Target, a bacterial DUF3024 domain-containing protein: MYSIIAALHDSNCFSSVQVIEFIDEESVKLLKIRATLTDKSLLYIMELATYDYQKYSYHWQKENGELIIRWDNKPHWKNISTFPHHRHDGENVLPSVRVSIEDVIKEINMRLEQIK

Starting nanobody, numbered sequentially along the chain: EVQLVESGGGLVQPGGSLRLSCAASGFSLSGLHFIHWVRRAPGKGEELVARILQALGLTYYADSVKGRFTISADISKNTAYLQMNSLRVEDTAVYYCARPGPGILITRRPELLDHWGQGTLVTVSS

Co-folded model of the target and the binder:
Amino acid sequence: MYSIIAALHDSNCFSSVQVIEFIDEESVKLLKIRATLTDKSLLYIMELATYDYQKYSYHWQKENGELIIRWDNKPHWKNISTFPHHRHDGENVLPSVRVSIEDVIKEINMRLEQIK
Amino acid sequence: EVQLVESGGGLVQPGGSLRLSCAASGFSLSGLHFIHWVRRAPGKGEELVARILQALGLTYYADSVKGRFTISADISKNTAYLQMNSLRVEDTAVYYCARPGPGILITRRPELLDHWGQGTLVTVSS
């Protein structure tokens, strides 16, 4: 939970970071963040951990709501070699290992450099 | 009620030092609250100089002050500090401490800071 905050702080690509939900209890840990990038795109972060379950979603979208990339572990794409981990790149669903916030930030920076 | 009160400004010669204080009330610096130092020089906009999140040991400095200024906090006094060393004439400004509005943890945009002190004047002149 706090490592995500530190990574967002240390990165230069975010203009603001908003905490939507923060639950840090023995039985449940939940973090929801809305981060605004310097190009005005948005990164929505959800990480949920209980002793039984771990769920995450990293959803990067344009200011107008159009999806750029989403990484998540929803168990919907059983045919993907990294099941349940996957990513949505526009309309495509692709394999992806479990990602960290650092991996997501690296991809974001790489995509922003390509636009230049 | 959230309040921030600056002190420690004054007149100093180039190369000198000052230490600014920002006393906080209505919230604790041990929480998830970045405290910012912002300066406004005559005829210029606002510059985010430094910020600290004491709870996680996170700090940031603008390139213009890096290596010369140090931000710190004392939780027991609920006070943040800006130690300003090797002062230059271009450091002359009104210095404010400020905190982001509710729900905002990190910002690089001064307009998203919504609790401000009244400011303390720092003048660097021979």

All structures and binding effects described here are computed, not measured.

## Trial 1

Changing the binder from G to D at position 31 (CDR1) and R to T at position 108 (CDR3) is expected to help binding. Neither residue at position 31 has a steady target contact. T108 keeps the main-chain hydrogen bond with target S15 and trades arginine's bonds to the S11 and F14 backbone for a bond to that of S15. A short hydroxyl side chain may suit this strand, though the edits are not separated. Both carry forward.

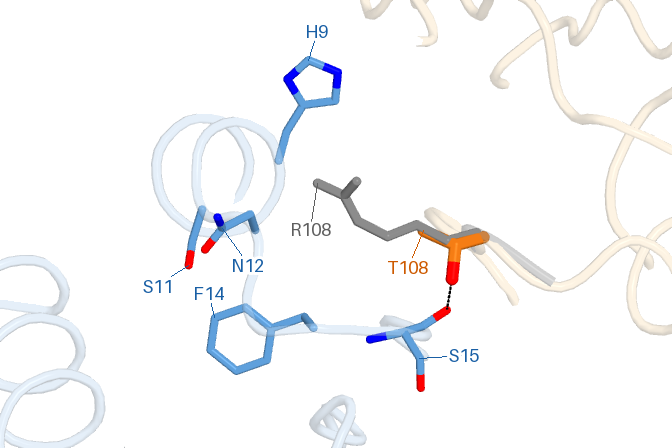
R to T at position 108, with the old side chain gray, the new one orange, and target residues including S11, F14 and S15 blue. Throughout, dashed lines are the polar contacts of just the one model drawn; a bond that most other predictions lack is treated as absent in the text.

## Trial 2

T to D at position 108 is predicted to diminish binding. Aspartate retains main-chain pairing with target S15 and rests against it, but loses threonine's additional hydrogen bond, plausibly because a carboxylate cannot donate one. T108 stays.

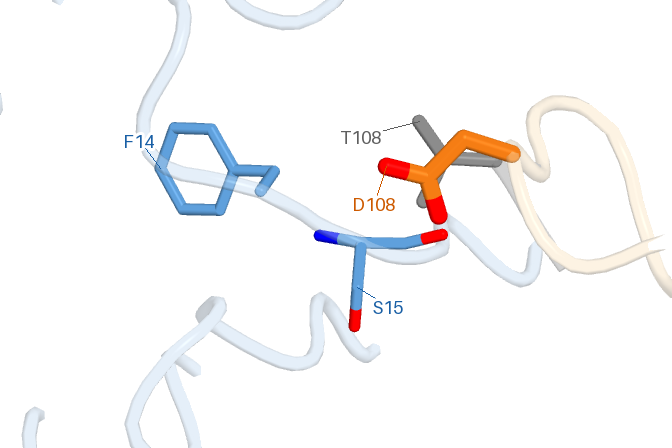
T to D at position 108, beside target F14 and S15.

## Trial 3

Together, F to H at position 34 (CDR1) and G to N at position 103 (CDR3) are expected to hurt binding. In the running best, F34 lies against target H9, and G103 pairs with the backbone of target V19. The variant cannot be placed reliably, so contacts do not explain the loss. Neither edit is kept.

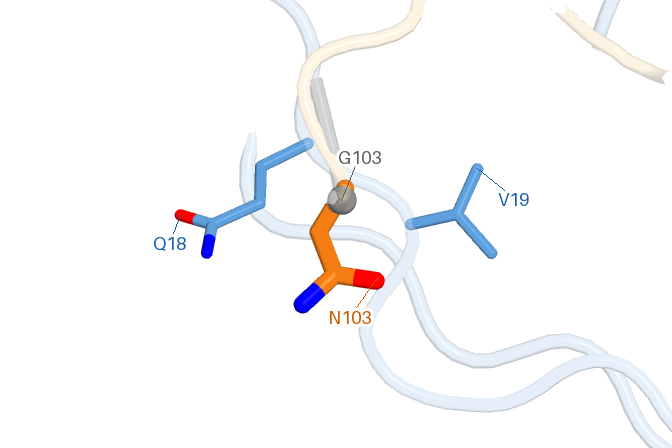
G to N at position 103, beside target Q18 and V19.

## Trial 4

I to F at position 106 in CDR3 is predicted to boost binding. Phenylalanine keeps the packing against target H9 and V17 and the backbone bond to V17, though contact with L8 drops out. Binder L105 and T108 gain packing against target V17 and S15, respectively. The larger ring may seat the loop better between helix and strand. F106 joins the running best.

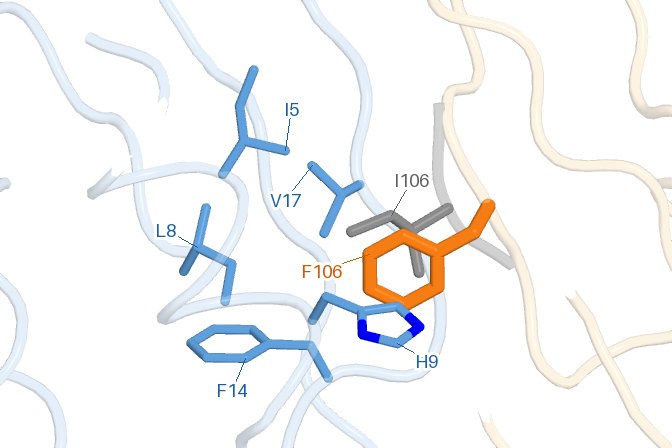
I to F at position 106, near target L8, H9 and V17.

## Trial 5

F to V at position 34 with R to L at position 51 (CDR2) is expected to hurt binding greatly. Both original residues engage target H9, F34 through packing and R51 through a hydrogen bond. No dependable pose emerges, but leucine's side chain cannot form that bond, which may contribute. Both edits are dropped.

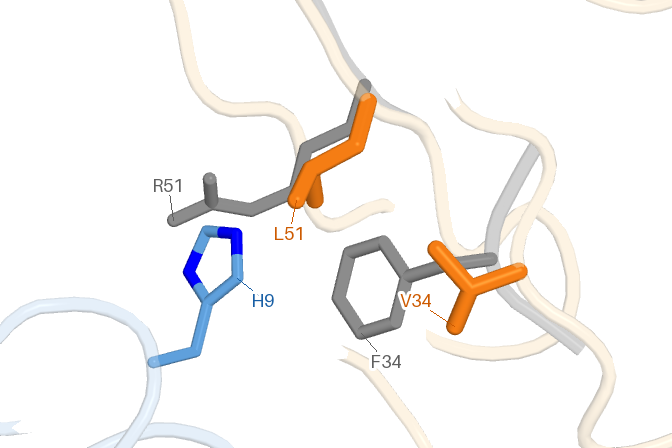
F to V at position 34 and R to L at position 51, with target H9.

## Trial 6

Combining R to H at position 51 with F to D at position 106 is predicted to diminish binding sharply. The variant's placement is uncertain. Histidine may be too short to reach target H9, and aspartate would put a charge where phenylalanine covers the target's nonpolar V17. The running best stands.

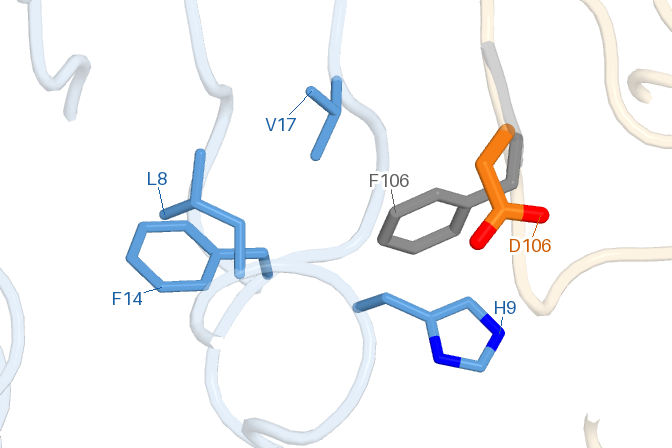
F to D at position 106, near target L8, H9 and V17.

## Trial 7

F to E at position 34 and F to I at position 106 are together expected to hurt binding severely, and neither is retained. No reliable complex results. Because the earlier design with I106 and F34 has a defined interface, the likelier cause is the glutamate, which replaces a nonpolar neighbor of target H9 with a charge.

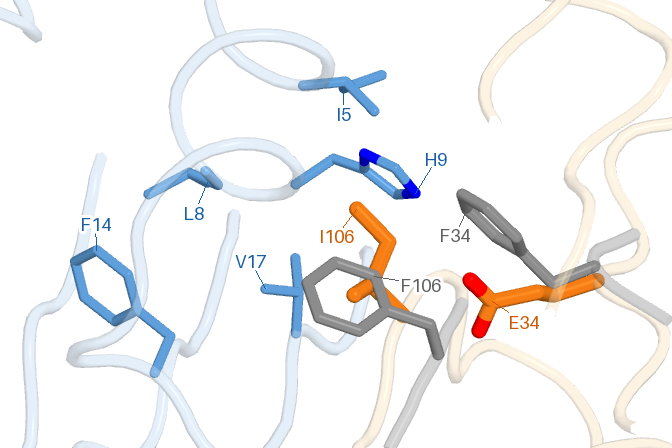
F to E at position 34 and F to I at position 106, near target L8, H9 and V17.

## Trial 8

R to H at position 109 in CDR3 leaves predicted binding about unchanged. Either side chain only grazes target S15, suggesting a peripheral position. R109 remains.

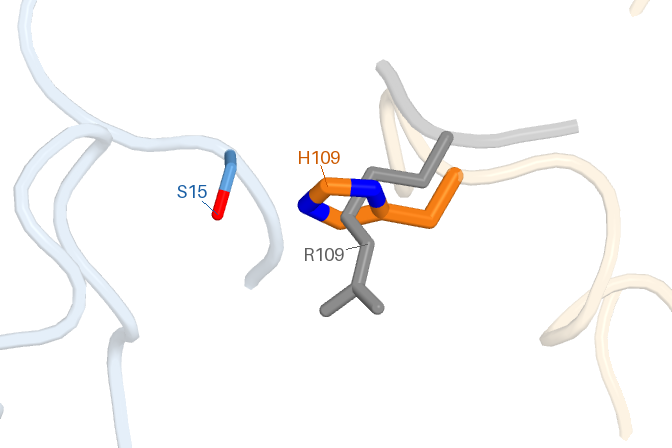
R to H at position 109, beside target S15.

## Trial 9

L to T at position 58 in CDR2 is predicted to diminish binding substantially. Leucine lies against A6 and H9 on the target helix, whereas threonine reaches only H9. The smaller, more polar residue probably covers this surface less well, and L58 stays.

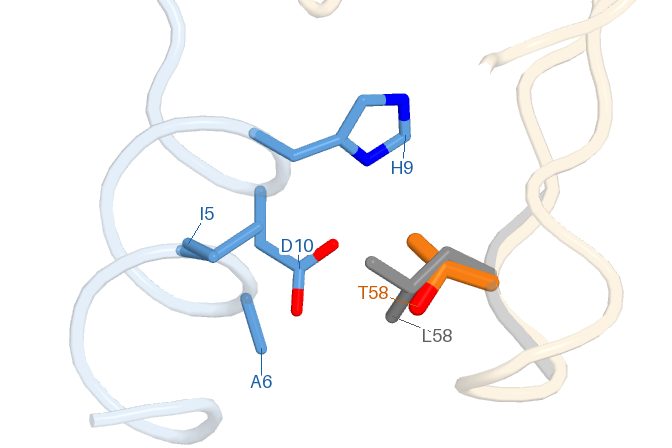
L to T at position 58, near target A6 and H9.

## Trial 10

The pairing of P to E at position 102 (CDR3) and T to R at position 108 is expected to hurt binding. Position 102 has no persistent target contact either way. R108 still pairs with and touches target S15, but its additional hydrogen bond goes to the backbone of F14 instead. This fits a preference for threonine without isolating it. Neither edit carries forward.

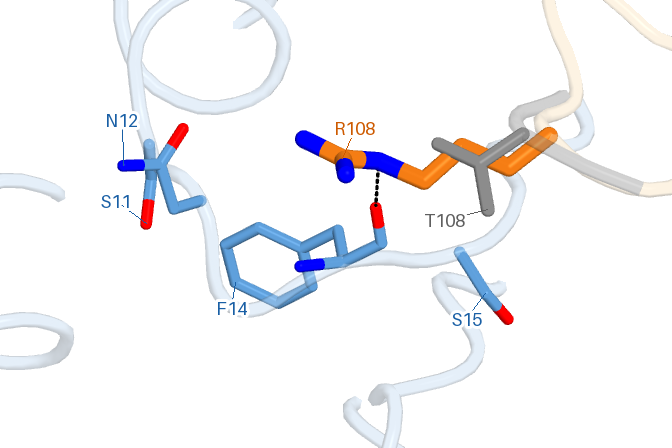
T to R at position 108, near target F14 and S15.

## Trial 11

L to D at position 56 in CDR2 is predicted to diminish binding greatly. Aspartate touches target Y2 but loses I5. Nearby, binder A55 gains contact with Y2, and binder L58 shifts from target H9 to I5. A charge seems poorly suited to this hydrophobic part of the helix. L56 is retained.

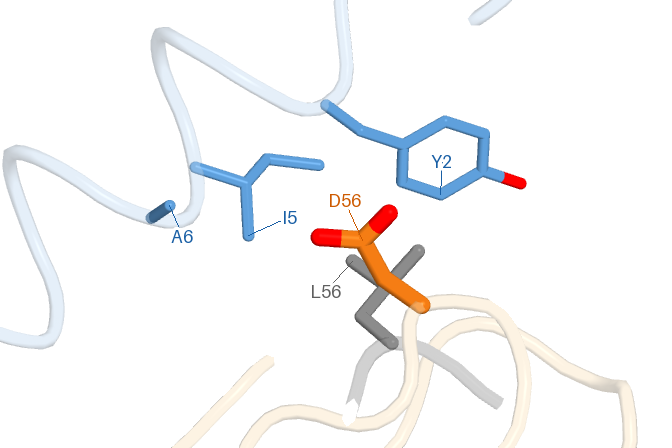
L to D at position 56, beside target Y2, I5 and A6.

## Trial 12

F to R at position 34 plus R to E at position 51 is expected to hurt binding badly. The new contacts cannot be assigned with confidence. Adding one charge and reversing another plausibly disrupts the packing and hydrogen bonding around target H9. The running best is unchanged.

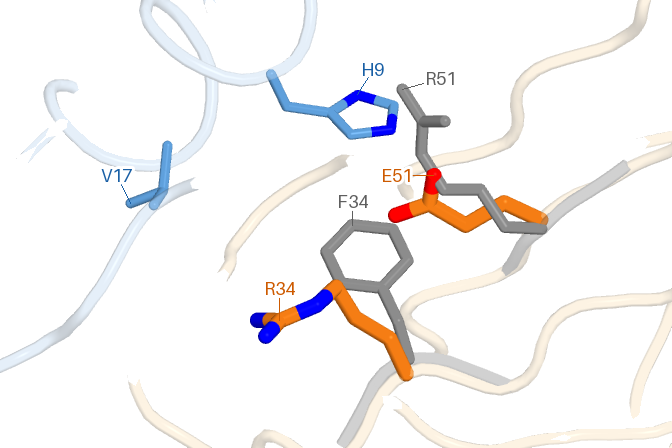
F to R at position 34 and R to E at position 51, laid onto the earlier design's pose beside target H9 and V17.

## Trial 13

With F to L at position 34 and P to E at position 102, this trial is predicted to boost binding. Leucine preserves the packing against target H9, so an aromatic ring appears unnecessary. E102 has no steady target contact, while binder L32 and L56 lose touch with target Y2 and I5, respectively. These contacts do not explain the gain, and neither edit can be credited alone. Both enter the running best.

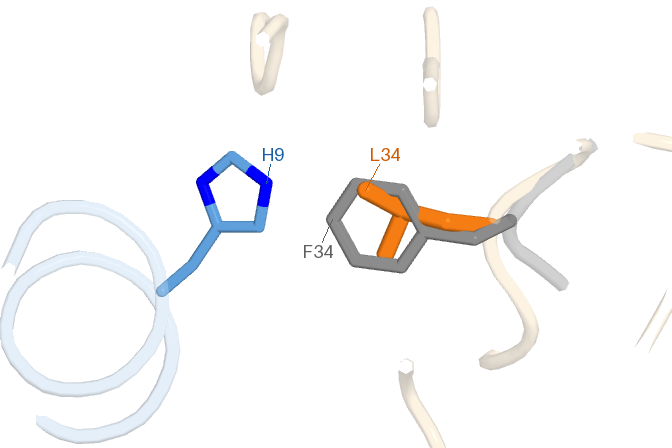
F to L at position 34, beside target H9.

## Trial 14

L to S at position 56 is expected to hurt binding. Serine still touches target Y2, and binder A55 now does too, but a small polar group probably replaces leucine's nonpolar surface poorly. The edit is dropped.

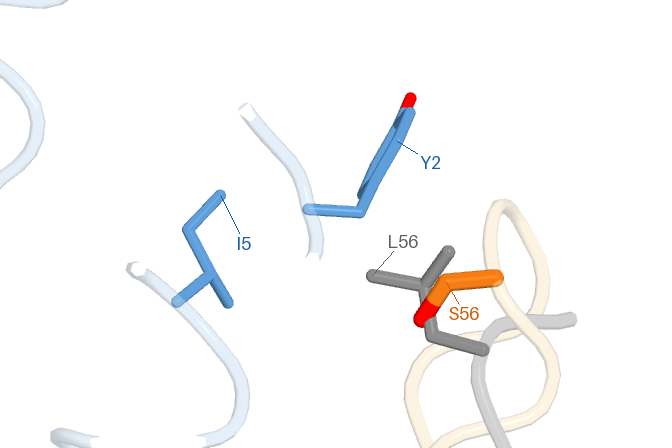
L to S at position 56, beside target Y2 and I5.

## Trial 15

L to I at position 32 (CDR1), together with T to R at position 108, is predicted to diminish binding steeply. In the running best, L32 rests on target F22 and T108 bonds to target S15. Without a trustworthy pose for the variant, the cause is unresolved. Neither edit is adopted.

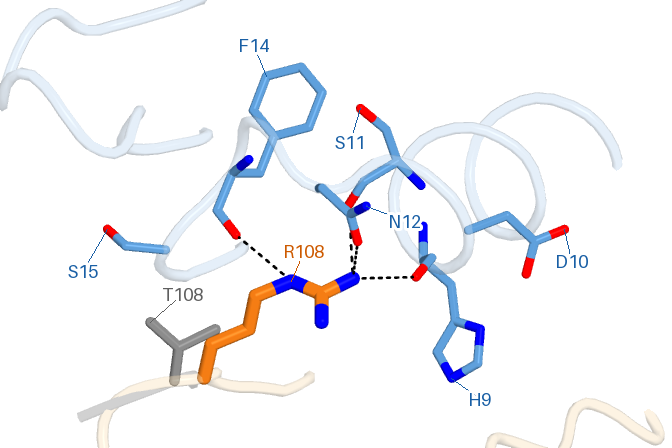
T to R at position 108, near target S11, F14 and S15.

## Trial 16

L to T at position 58, now in the design carrying L34 and E102, is expected to hurt binding greatly. This time threonine touches both target A6 and H9 and hydrogen-bonds to H9, while binder L32 and L56 regain target Y2 and I5. The contacts alone do not account for the loss, but both trials of this edit suggest that leucine's nonpolar bulk matters. L58 stays.

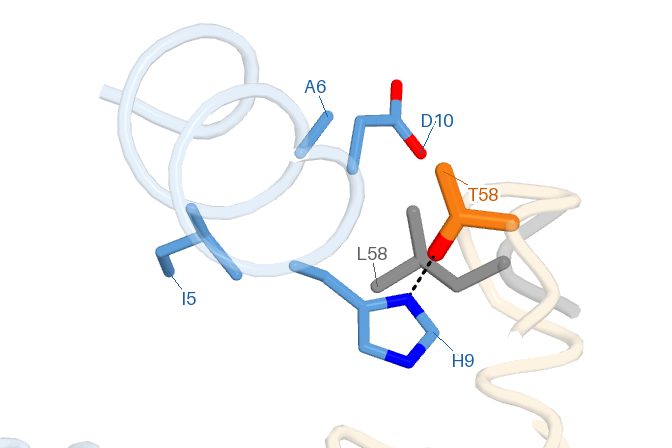
L to T at position 58, with target I5, A6, H9 and D10.

## Trial 17

L to M at position 56 and T to A at position 107 (CDR3) are jointly predicted to diminish binding. Methionine keeps contact with target Y2 and adds I5. Alanine loses threonine's hydrogen bond to the target S15 backbone and only brushes S15 and S16. The missing hydroxyl is a plausible cause, although neither edit is tested alone. Both are discarded.

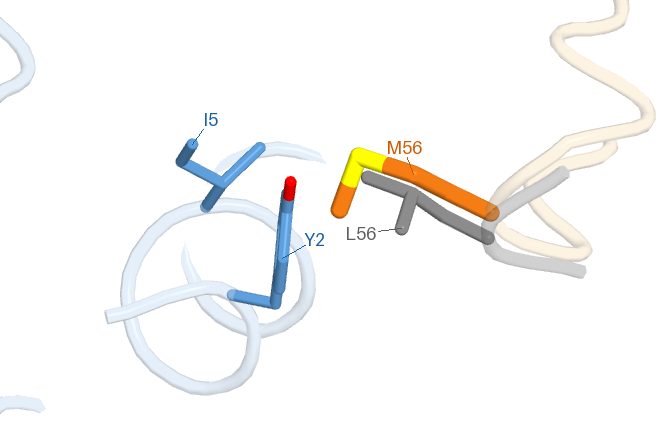
L to M at position 56, beside target Y2 and I5.

## The final design and the target's preferences

The overall best design comes from trial 13 and carries D31, L34, E102, F106 and T108. Together these edits are predicted to boost binding greatly over the start, with moderate confidence in the modelled interface.

Final sequence: EVQLVESGGGLVQPGGSLRLSCAASGFSLSDLHLIHWVRRAPGKGEELVARILQALGLTYYADSVKGRFTISADISKNTAYLQMNSLRVEDTAVYYCARPGEGILFTTRPELLDHWGQGTLVTVSS

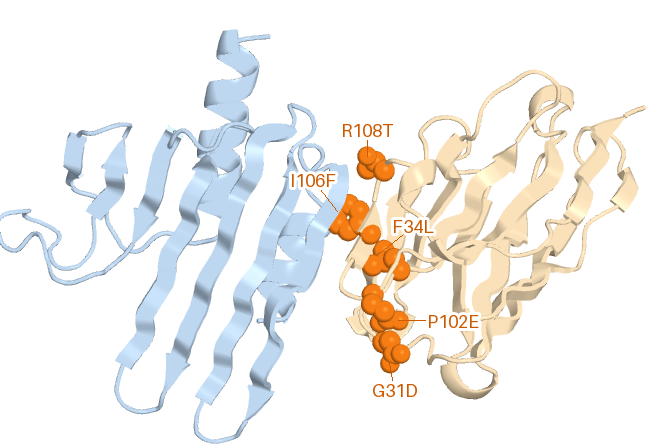
The final complex, with the target pale blue, the binder pale orange and side chains that differ from the start as orange spheres.

The predictions favor a CDR3 that pairs its backbone with the target strand: binder G103 with V19, L105 and F106 with V17, and T108 with S15. Phenylalanine is preferred over isoleucine at position 106, where it meets target L8, H9 and V17 in the final model. Threonines at positions 107 and 108 appear well suited to bonding with the S15 backbone.

Along the target helix, the predictions favor nonpolar binder side chains, with L56 on Y2, L58 on A6 and H9, and leucine or phenylalanine at position 34 on H9. Binder R51 adds a hydrogen bond to H9. They disfavor aspartate or serine at position 56, threonine at 58 and aspartate at 108. On evidence from paired edits only, they also argue against replacing R51, placing a charge at 34 or 106, or restoring arginine at 108.